The target is regulator of ribonuclease activity B from Psychromonas ingrahamii. Its binding site is strongly acidic and spans a helix, several strands and the tail of the sequence shown.

Target sequence: MEKALSLEELLAEYREETEEIVEAILEDGSNPDAVYMIEHHLSCTDFDVLEKAAIACFKKGYEVTDPEECELEDGSIILSFDVTVEMNLDEEAIMEDIEKLVVLAQSFSIDYDGWGTYPEE

The starting binder is an antibody Fv: VH: QVQLVQSGAEVKKPGASVKVSCKGSGYKFRRAVYHWVRQAPGQRLEWIGEIRNYNRIIKYNQKFKGRVTLTVDISASTAYMELSSLRSEDTAVYYCARNAPYSFFQVAIWGQGTLVTVSS VL: DVVMTQSPLSLPVTPGEPASISCRSSQSLLDSNGYYFLNWYLQKPGQSPQLLIYGASYRASGVPDRFSGSGSGTDFTLKISRVEAEDVGVYYCMQLNRESATFGQGTKVEIK

Co-folded model of the target and the binder:
């Protein structure tokens, strides 16, 4: 029986993904010294759990977007929100936030869906 | 270099179903939003829907809701679109597309298209 | 549903001359982070769409400097500063909001 990834294994996968994202945006000509809006995506099927998780993110000093309701194939609702941070495109700083948010997501039994950003000049 | 390669052309009778595949290559496993778009002869591009492989969110153009099913196989890096209850007006080239790695809205990577012909 | 309206629908051009294509949306395309989810595509004859501009004004990788996008709110413009023969095809604007995506009617650009 396969086991779920350990936290360390999961974070190693996110580190690899983060390296790929940063490489891709820089290869597309984005300014490596700019300030970026980093968007971490989180989701959950339970509104009350999501609200508590969003408050927890806010108490840790993060900016949190209003939740968005989305429909799954079976008609059920999934809720998502973003945690946003302005910072330089610094892989280690991004990974520090990823670890905090992955741990927080696990404690609330919600999903961390990865992160993205926008090119800057 | 990331590529999307779609399954071959299909000829179908009205009332049948078609399932088009879209295989990605040239990248490691990644979080992706796959879009499906069609183009009937001489017509504009028409968005069918999207599926996010990492949180199971599916969004459909309301015109197709009830007839279209989008799925993904993450281990095979393959997205699928199945369209049922085919009609002659469903004759079109069907494209898959996906986002760039760093942005969900930059729908940058397109398959070559799959011609589906629906005729009696 | 967001309706996207392009003009003109047909645009005969002379190589070396500028060209301009307009796209209007039925509602604002601004997201909560201050970005516009408005893309421009070129579909050359017999080919898949090719992304030219994303986020209203950002050129996609490998797209020549002669292409530029601008606009805000509901009104967006694609400009080609000097049209080349390889620029012929149908140009589409596309909005991608959190609910759906919608293409404009297309603008057929052809050499006159």
């Amino acid at each position: 029986m396969e086991k779920a990834l350990s936290l360390e294994e999961l974070l190693a996968e996110y580190r690899e993904e983060t390296e790929e994202i940063v490489e891709a945006i820089l290869e597309d000509g984005s300014n490596p010294d700019a300030v970026y809006m980093i968007e971490h995506h989180l989701s959950c099927t339970d509104f009350d759990v999501l609200e508590k998780a969003a408050i927890a993110c806010f108490k840790k000093g993060y900016e949190v977007t209003d939740p968005e309701e989305c429909e799954l194939e079976d008609g059920s609702i999934i809720l998502s929100f973003d945690v946003t941070v302005e910072m330089n495109l610094d892989e280690e700083a991004i990974m520090e936030d990823i670890e905090k948010l992955v741990v927080l997501a696990q404690s609330f039994s919600i999903d961390y869906d990865g992160w993205g950003t926008y090119p800057e000049e | 270099q990331v590529q999307l390669v779609q399954s071959g052309a299909e000829v179908k009778k009205p009332g049948a179903s078609v399932k088009v595949s879209c295989k990605g290559s040239g990248y490691k496993f990644r979080r992706a939003v796959y879009h499906w778009v069609r183009q009937a002869p001489g017509q504009r591009l028409e968005w069918i829907g999207e599926i996010r492989n990492y949180n199971r969110i599916i969004k459909y153009n309301q015109k197709f809701k009830g007839r279209v099913t989008l799925t993904v196989d993450i281990s095979a890096s393959t997205a699928y679109m199945e369209l049922s209850s085919l009609r002659s007006e469903d004759t079109a080239v069907y494209y898959c597309a996906r986002n760039a790695p760093y942005s969900f809205f930059q729908v940058a990577i397109w398959g070559q298209g799959t011609l589906v012909t629906v005729s009696s | 549903d967001v309706v996207m309206t392009q003009s003109p629908l047909s645009l005969p051009v002379t190589p070396g001359e500028p060209a301009s294509i307009s796209c209007r949306s039925s509602q604002s395309l601004l997201d909560s982070n201050g970005y516009y989810f408005l893309n421009w595509y070129l579909q050359k004859p017999g080919q898949s769409p090719q992304l030219l501009i994303y986020g209203a004004s950002y050129r996609a990788s490998g797209v020549p400097d002669r292409f530029s996008g601008s606009g805000s709110g509901t009104d967006f413009t694609l400009k080609i500063s000097r049209v080349e023969a390889e620029d012929v095809g149908v140009y589409y604007c596309m909005q991608l909001n959190r609910e759906s995506a919608t293409f404009g009617q297309g603008t057929k650009v052809e050499i006159k």

Residues are numbered sequentially along each chain. All structures and binding effects here come from computation, not measurement.

## Mutant 1

In what direction, if any, does heavy-chain p.Phe29Ser/p.Phe105Tyr with light-chain p.Tyr58Arg move binding? Of the old residues, only Phe105 has a steady partner, target Tyr118.

Prediction: It stays about level. Tyr105 keeps that contact, and Arg58 bonds to target Glu120 and the Pro119 backbone. Heavy-chain Arg31 loses its salt bridge to target Glu17, perhaps offsetting the gain. The starting design remains the parent, the best design so far.

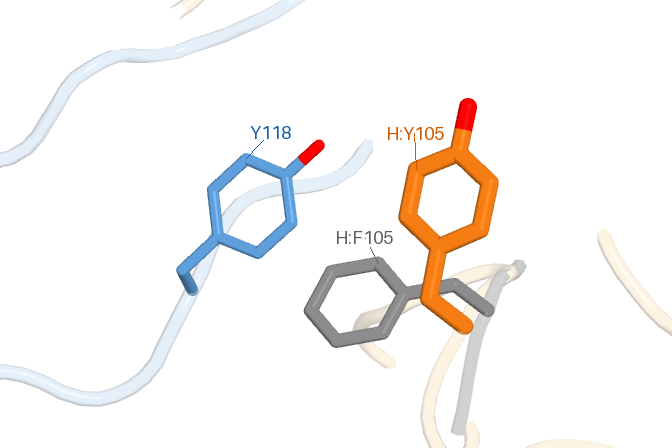
Heavy-chain p.Phe105Tyr beside target Tyr118, with the old side chain gray, the new one orange and the target blue. Dashes in these pictures mark polar contacts in a single prediction; the text follows the consensus of the predictions, so the two can differ.

## Mutant 2

Is light-chain p.Tyr35Arg/p.Leu96Ala at least as good as the parent? Tyr35 rests on target Tyr118; Leu96 has no stable contact.

Prediction: Yes, it roughly matches the parent, which stays. Arg35 holds Tyr118 and pairs with target Glu39, but light-chain Asn33 loses its bond to Glu39, suggesting an even trade.

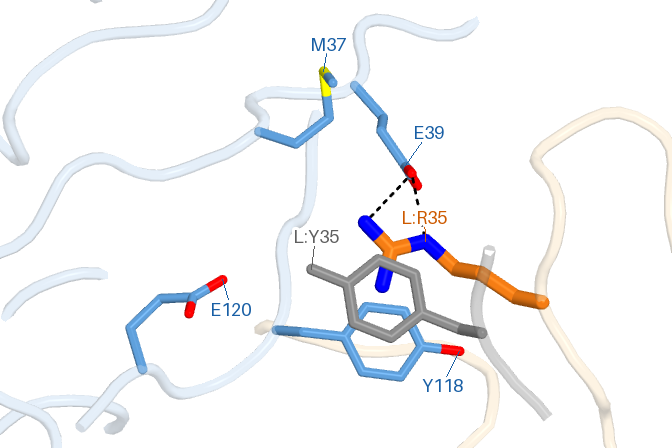
Light-chain p.Tyr35Arg near target Glu39 and Tyr118.

## Mutant 3

Does heavy-chain p.Arg31Ser/p.Lys59Arg tighten or loosen the modelled complex? Arg31 engages target Tyr14, Glu17 and Gly114, while Lys59 lacks a steady partner.

Prediction: It tightens the complex and becomes the parent. Ser31 only grazes the target, but Arg59 takes over a salt bridge to target Glu68 from light-chain Arg98, and heavy-chain Arg30 gains one to target Glu13. These pairings may outweigh the losses.

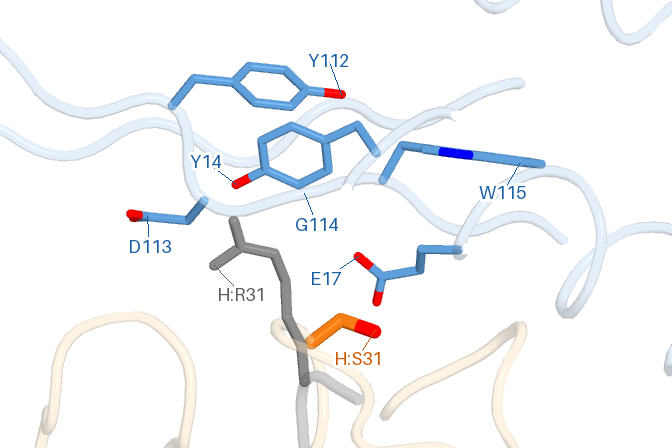
Heavy-chain p.Arg31Ser near target Tyr14, Glu17 and Asp113.

## Mutant 4

Does the binder attach better after heavy-chain p.Phe29Ser/p.Ser31Arg/p.Ala108Lys with light-chain p.Glu99Tyr? Phe29 lies against target Glu17, Glu20 and Ile21, and Ser31 brushes Glu17, Asp113 and Trp115. The other two lack steady contacts.

Prediction: No, about as before, so the parent stays. Ser29 makes a backbone hydrogen bond with target Glu20, Arg31 regains target Tyr14 and Glu17, and Lys108 pairs with target Asp28. Heavy-chain Arg30 loses its bonds to the helix, possibly cancelling the benefit.

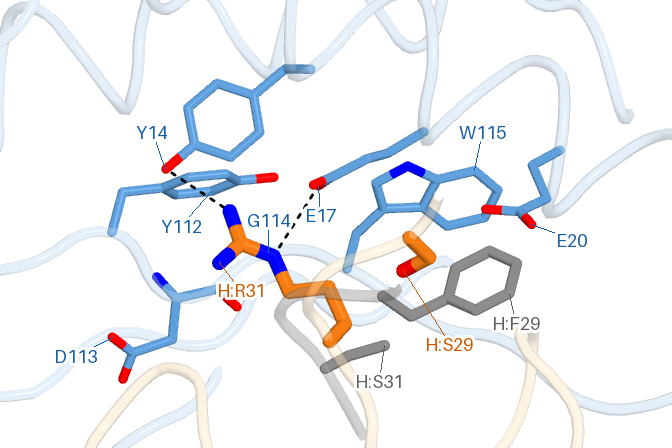
Heavy-chain p.Phe29Ser/p.Ser31Arg near target Tyr14, Glu17 and Glu20.

## Mutant 5

Which way does binding go with heavy-chain p.Tyr27Lys/p.Arg30Met/p.Ser31His and light-chain p.Arg98Lys? The heavy-chain trio lines the target helix between Glu13 and Glu20, and Arg98 touches target Glu68.

Prediction: Sharply downward. The binder cannot be placed reliably, so its contacts are unknown. Removing the Arg30 salt bridge and Tyr27 packing may contribute.

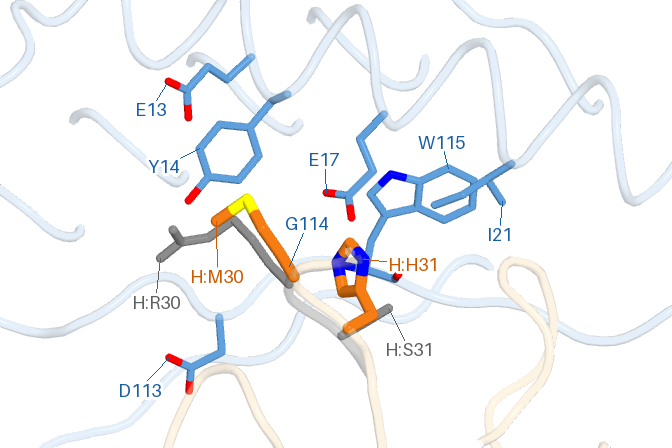
Heavy-chain p.Arg30Met/p.Ser31His near target Glu13, Tyr14 and Glu17.

## Mutant 6

Does heavy-chain p.Phe29Ser/p.Ser31Arg/p.Ile58Val/p.Ala108Lys give better affinity than the parent has? Phe29 and, lightly, Ser31 meet the target helix; Ile58 runs along target Glu71 to Glu73; Ala108 has no regular partner.

Prediction: Yes, better affinity, and this becomes the parent. Ser29 bonds to target Glu20, Arg31 to the target Trp115 backbone, and Lys108 to target Asp28. Val58 preserves backbone pairing with Glu71. Mutant 4 shares three of these mutations, so the difference lies in adding Val58 or retaining light-chain Glu99. The smaller valine may fit the strand better.

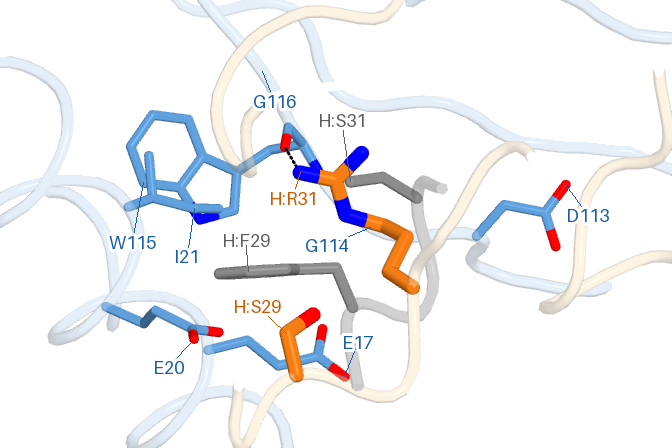
Heavy-chain p.Phe29Ser/p.Ser31Arg near target Glu20, Gly114 and Trp115.

## Mutant 7

Where does heavy-chain p.Arg31Phe/p.Val58Ile with light-chain p.Tyr58Asn move binding? Arg31 meets target Gly114 and Trp115, Val58 meets Glu71 and Glu73, and Tyr58 covers Pro119 and Glu121.

Prediction: Downward. Phe31 finds packing around target Tyr14 and Ile58 keeps the backbone pairing, but Asn58 lets go of the tail and heavy-chain Arg56 loses target Glu73. Either loss could matter.

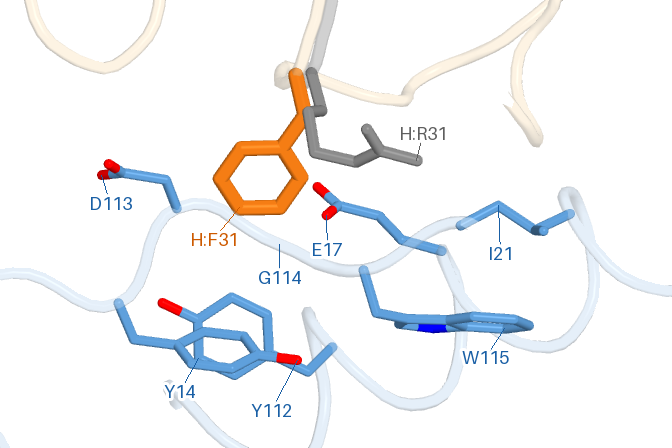
Heavy-chain p.Arg31Phe near target Tyr14, Glu17 and Gly114.

## Mutant 8

Does heavy-chain p.Lys28Arg/p.Arg31Phe/p.Pro101Leu with light-chain p.Arg98Asn at least equal the parent? On the target, Lys28 contacts Glu20; Arg31, Gly114 and Trp115; Pro101, Glu20, Ile21 and Ala24. Arg98 skims Glu68 and Asp82.

Prediction: No, it falls far short, and no trustworthy complex emerges. Leucine may crowd the helix or relax a loop that proline stiffens, but the mutations cannot be separated.

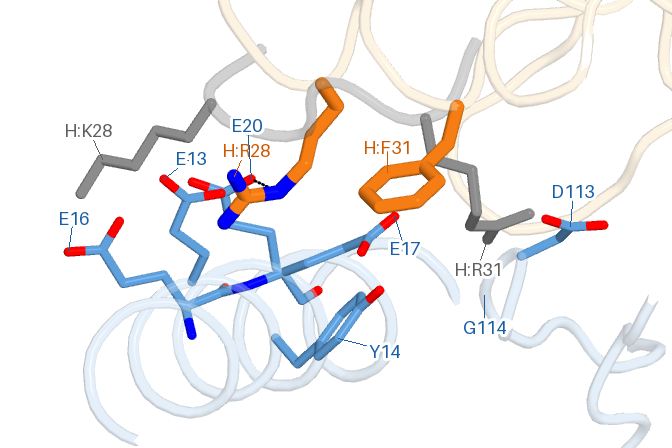
Heavy-chain p.Lys28Arg/p.Arg31Phe near target Glu16, Glu17 and Glu20.

## Mutant 9

Is the modelled complex tighter or looser with heavy-chain p.Tyr102Val and light-chain p.Asn33Glu? Tyr102 nestles among target Ala24, Ile25 and Pro119, hydrogen-bonding to Asp28 and the Thr117 backbone. Asn33 bonds to target Glu39 and touches Tyr118.

Prediction: Much looser, with no dependable binding geometry. Valine lacks tyrosine's reach and hydroxyl, and Glu33 would probably repel Glu39. Either could be responsible.

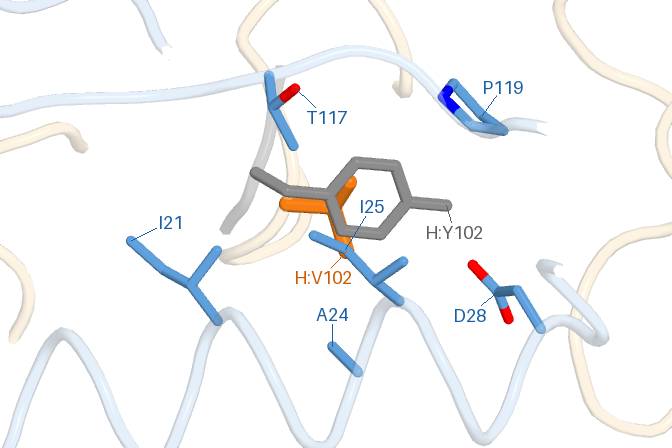
Heavy-chain p.Tyr102Val near target Ala24, Ile25, Asp28 and Pro119.

## Mutant 10

After heavy-chain p.Ser29Phe/p.Val58Arg with light-chain p.Asp31Tyr, does the binder attach better? Ser29 bonds to target Glu20, Val58 lies along Glu71 and Glu73, and Asp31 grazes Tyr118.

Prediction: No, it attaches less well. Arg58 adds bonds to the target backbone at Leu72 and Glu73, but Phe29 disengages and Tyr31 makes only glancing contact. Heavy-chain Arg59 also loses target Glu68, so the added bonds may cost more than they return.

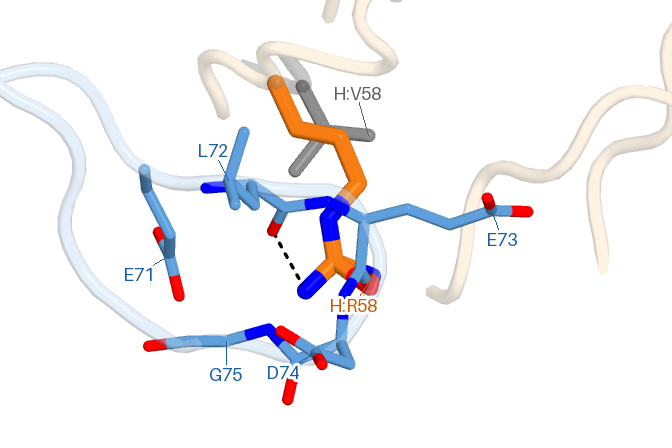
Heavy-chain p.Val58Arg along target Glu71 to Gly75.

## Mutant 11

Which way does binding go with heavy-chain p.Ser29Phe/p.Val58Arg and light-chain p.Ala56Val/p.Tyr58Asn? Ser29 and Val58 make backbone bonds with target Glu20 and Glu71, Tyr58 rests on the tail, and Ala56 has no steady contact.

Prediction: Steeply downward. The binder shifts, Arg58 only skims the strand, and the other new residues hold nothing. Heavy-chain bonds to target Glu13, Asp113 and Trp115 disappear, suggesting a widespread misfit.

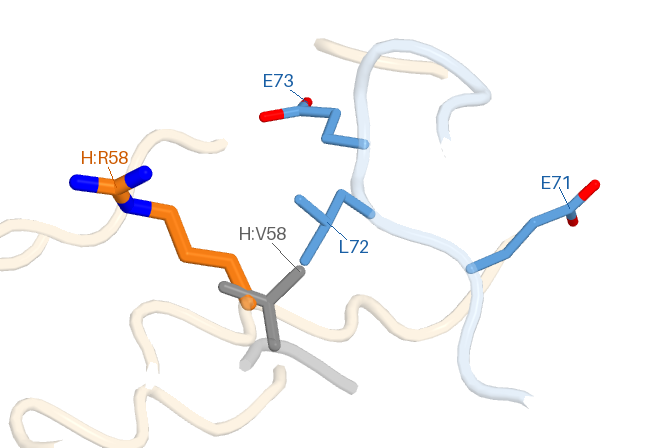
Heavy-chain p.Val58Arg beside target Glu71, Leu72 and Glu73.

## Mutant 12

Does heavy-chain p.Phe105Tyr with light-chain p.Phe37Tyr/p.Tyr58Asn improve affinity? Phe105 touches target Tyr118, Tyr58 touches Pro119 and Glu121, and Phe37 has no consistent partner.

Prediction: No, poorer affinity. Tyr105 keeps Tyr118 and Tyr37 just reaches it, while Asn58 again misses the tail. Asparagine may be too short: every mutant carrying it here fares worse, though always alongside other mutations.

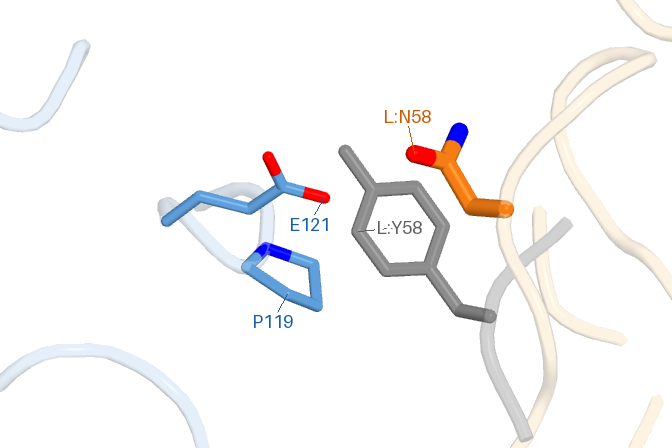
Light-chain p.Tyr58Asn beside target Pro119 and Glu121.

## Mutant 13

In what direction does heavy-chain p.Tyr27Arg/p.Pro101Ser move binding? Both old residues lean on target Glu20, and Pro101 also covers Ile21 and Ala24.

Prediction: Downward. Arg27 forms salt bridges with target Glu16 and Glu20, but Ser101 scarcely meets the helix. Added charge pairs apparently fail to replace proline's nonpolar fit and rigidity.

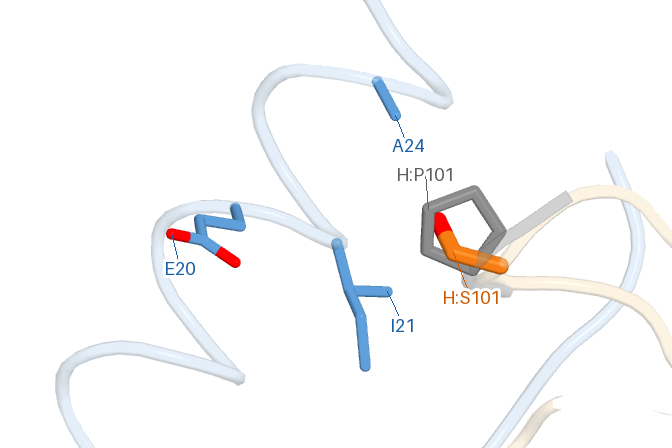
Heavy-chain p.Pro101Ser beside target Glu20, Ile21 and Ala24.

## Mutant 14

Does heavy-chain p.Val58Arg/p.Phe104Pro with light-chain p.Tyr35Arg meet the parent's standard? Val58 pairs with the target Glu71 backbone, while Phe104 and Tyr35 rest on target His41 and Tyr118, respectively.

Prediction: No, it falls short. Arg58 and Arg35 form salt bridges with target Glu73 and Glu39, but the binder shifts and Pro104 loses His41. Arg58 also takes over backbone pairing with Glu73 from heavy-chain Arg56, suggesting that the strand slips.

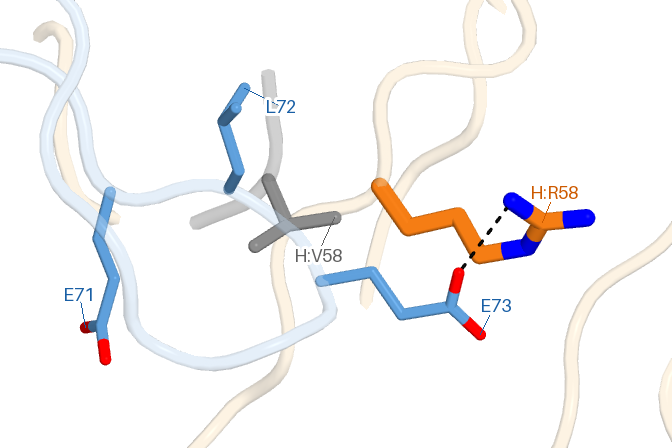
Heavy-chain p.Val58Arg near target Glu71 to Glu73.

## Mutant 15

Does heavy-chain p.Arg30Thr/p.Phe104Gly/p.Phe105Tyr/p.Lys108Ala tighten or loosen the modelled complex? In order, the old residues contact target Glu13, His41, Tyr118 and Asp28.

Prediction: It loosens the complex. Tyr105 retains its packing, but Thr30 merely brushes target Glu17, and Gly104 and Ala108 lose contact. The missing salt bridges and His41 packing are plausible causes.

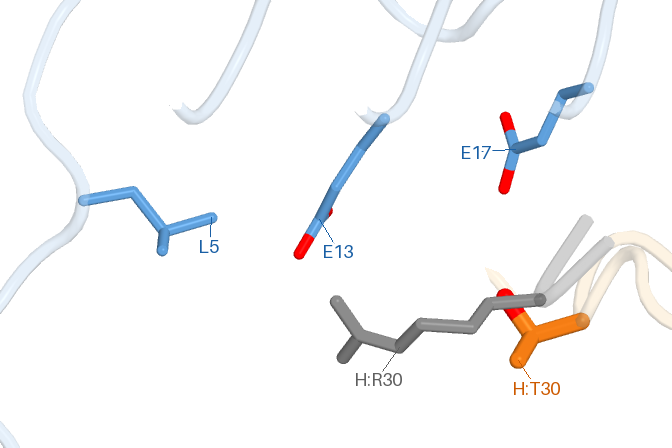
Heavy-chain p.Arg30Thr near target Glu13 and Glu17.

## Mutant 16

Does the binder attach better with heavy-chain p.Val33Ile/p.Phe104Gln and light-chain p.Glu99Tyr? Only Phe104 has a steady partner, target His41.

Prediction: Yes, it attaches better and becomes the parent. Gln104 still lies against His41, so a ring seems unnecessary, while Ile33 and Tyr99 make no lasting contact. Heavy-chain Arg31 trades target Trp115 for Tyr14. The contacts do not clearly explain the gain.

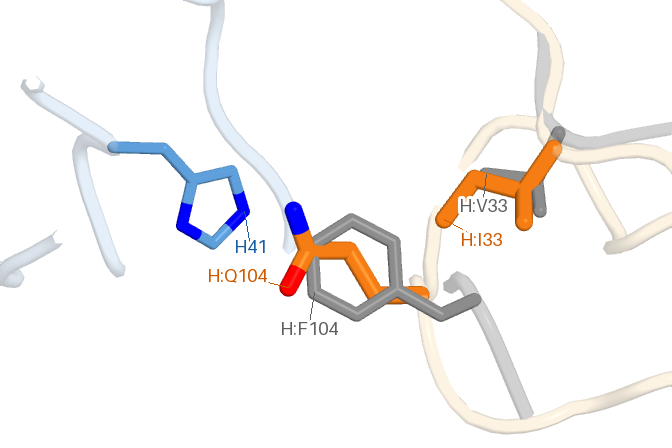
Heavy-chain p.Val33Ile/p.Phe104Gln with target His41.

## Mutant 17

Does heavy-chain p.Asn53Ser/p.Arg59Lys with light-chain p.Tyr58Arg/p.Ala101Gly improve affinity? In this parent, Arg59 only grazes target Glu68 and Tyr58 only grazes Pro119; the others lack stable contacts.

Prediction: Yes, better affinity, and the mutations are kept. Arg58 stretches along the target tail, bonding to the Pro119 backbone and pairing with Glu121. Light-chain Tyr54 gains a bond to the target Asp28 backbone. The other three mutated residues gain no contacts, making arginine on the acidic tail a likely but unproven cause.

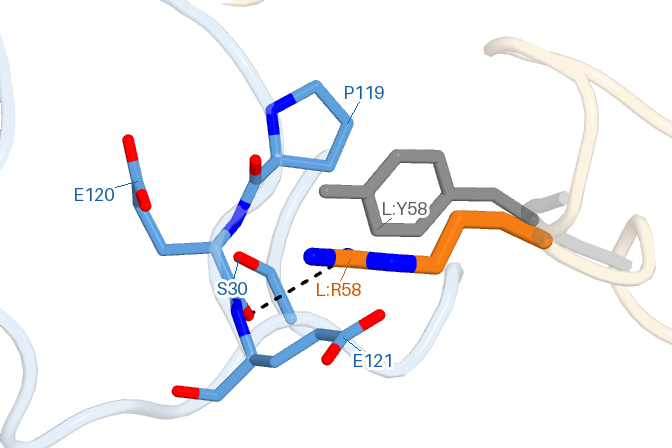
Light-chain p.Tyr58Arg near target Pro119 to Glu121, with the old binder overlaid on the new pose.

## What the predictions favor

Mutant 17 is the best design overall, with far better predicted binding than the start. It accumulates the changes of mutants 3, 6, 16 and 17, along which heavy-chain Arg31 and Lys59 are replaced and then restored.

Final sequence: VH: QVQLVQSGAEVKKPGASVKVSCKGSGYKSRRAIYHWVRQAPGQRLEWIGEIRSYNRIVKYNQKFKGRVTLTVDISASTAYMELSSLRSEDTAVYYCARNAPYSQFQVKIWGQGTLVTVSS VL: DVVMTQSPLSLPVTPGEPASISCRSSQSLLDSNGYYFLNWYLQKPGQSPQLLIYGASRRASGVPDRFSGSGSGTDFTLKISRVEAEDVGVYYCMQLNRYSGTFGQGTKVEIK

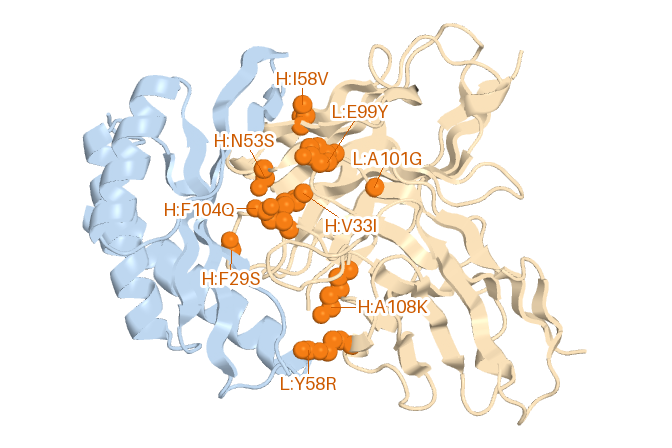
The final complex, with the target pale blue, the binder pale orange and side chains that differ from the start as orange spheres.

The predictions favor a snug core surrounded by well-placed positive charges, although every mutant combines mutations and individual roles remain inferences. In the core, keep the compact heavy-chain Pro101 and aromatic Tyr102 against target Ile21, Ala24 and Ile25. Aromatic residues at heavy-chain 105 and light-chain 35 suit target Tyr118, and the neutral hydrogen-bond donor light-chain Asn33 suits target Glu39.

Around this core, the favored design pairs heavy-chain Arg30, Arg31 and Lys108 with target Glu13, Glu17 and Asp28, and light-chain Arg58 with target Glu121. A small branched valine at heavy-chain 58 maintains backbone pairing with target Glu71. Glutamine is acceptable at heavy-chain 104, although its contact with target His41 is not evident in the final complex.

The predictions argue against replacing heavy-chain Pro101 or Tyr102, placing glutamate at light-chain 33, shortening light-chain 58 to asparagine, or using glycine or proline at heavy-chain 104. Nor is positive charge welcome everywhere: every mutant with arginine at heavy-chain 58 is predicted to bind worse. Even on this acidic target, a new salt bridge seems useful only when the existing packing and backbone pairing survive.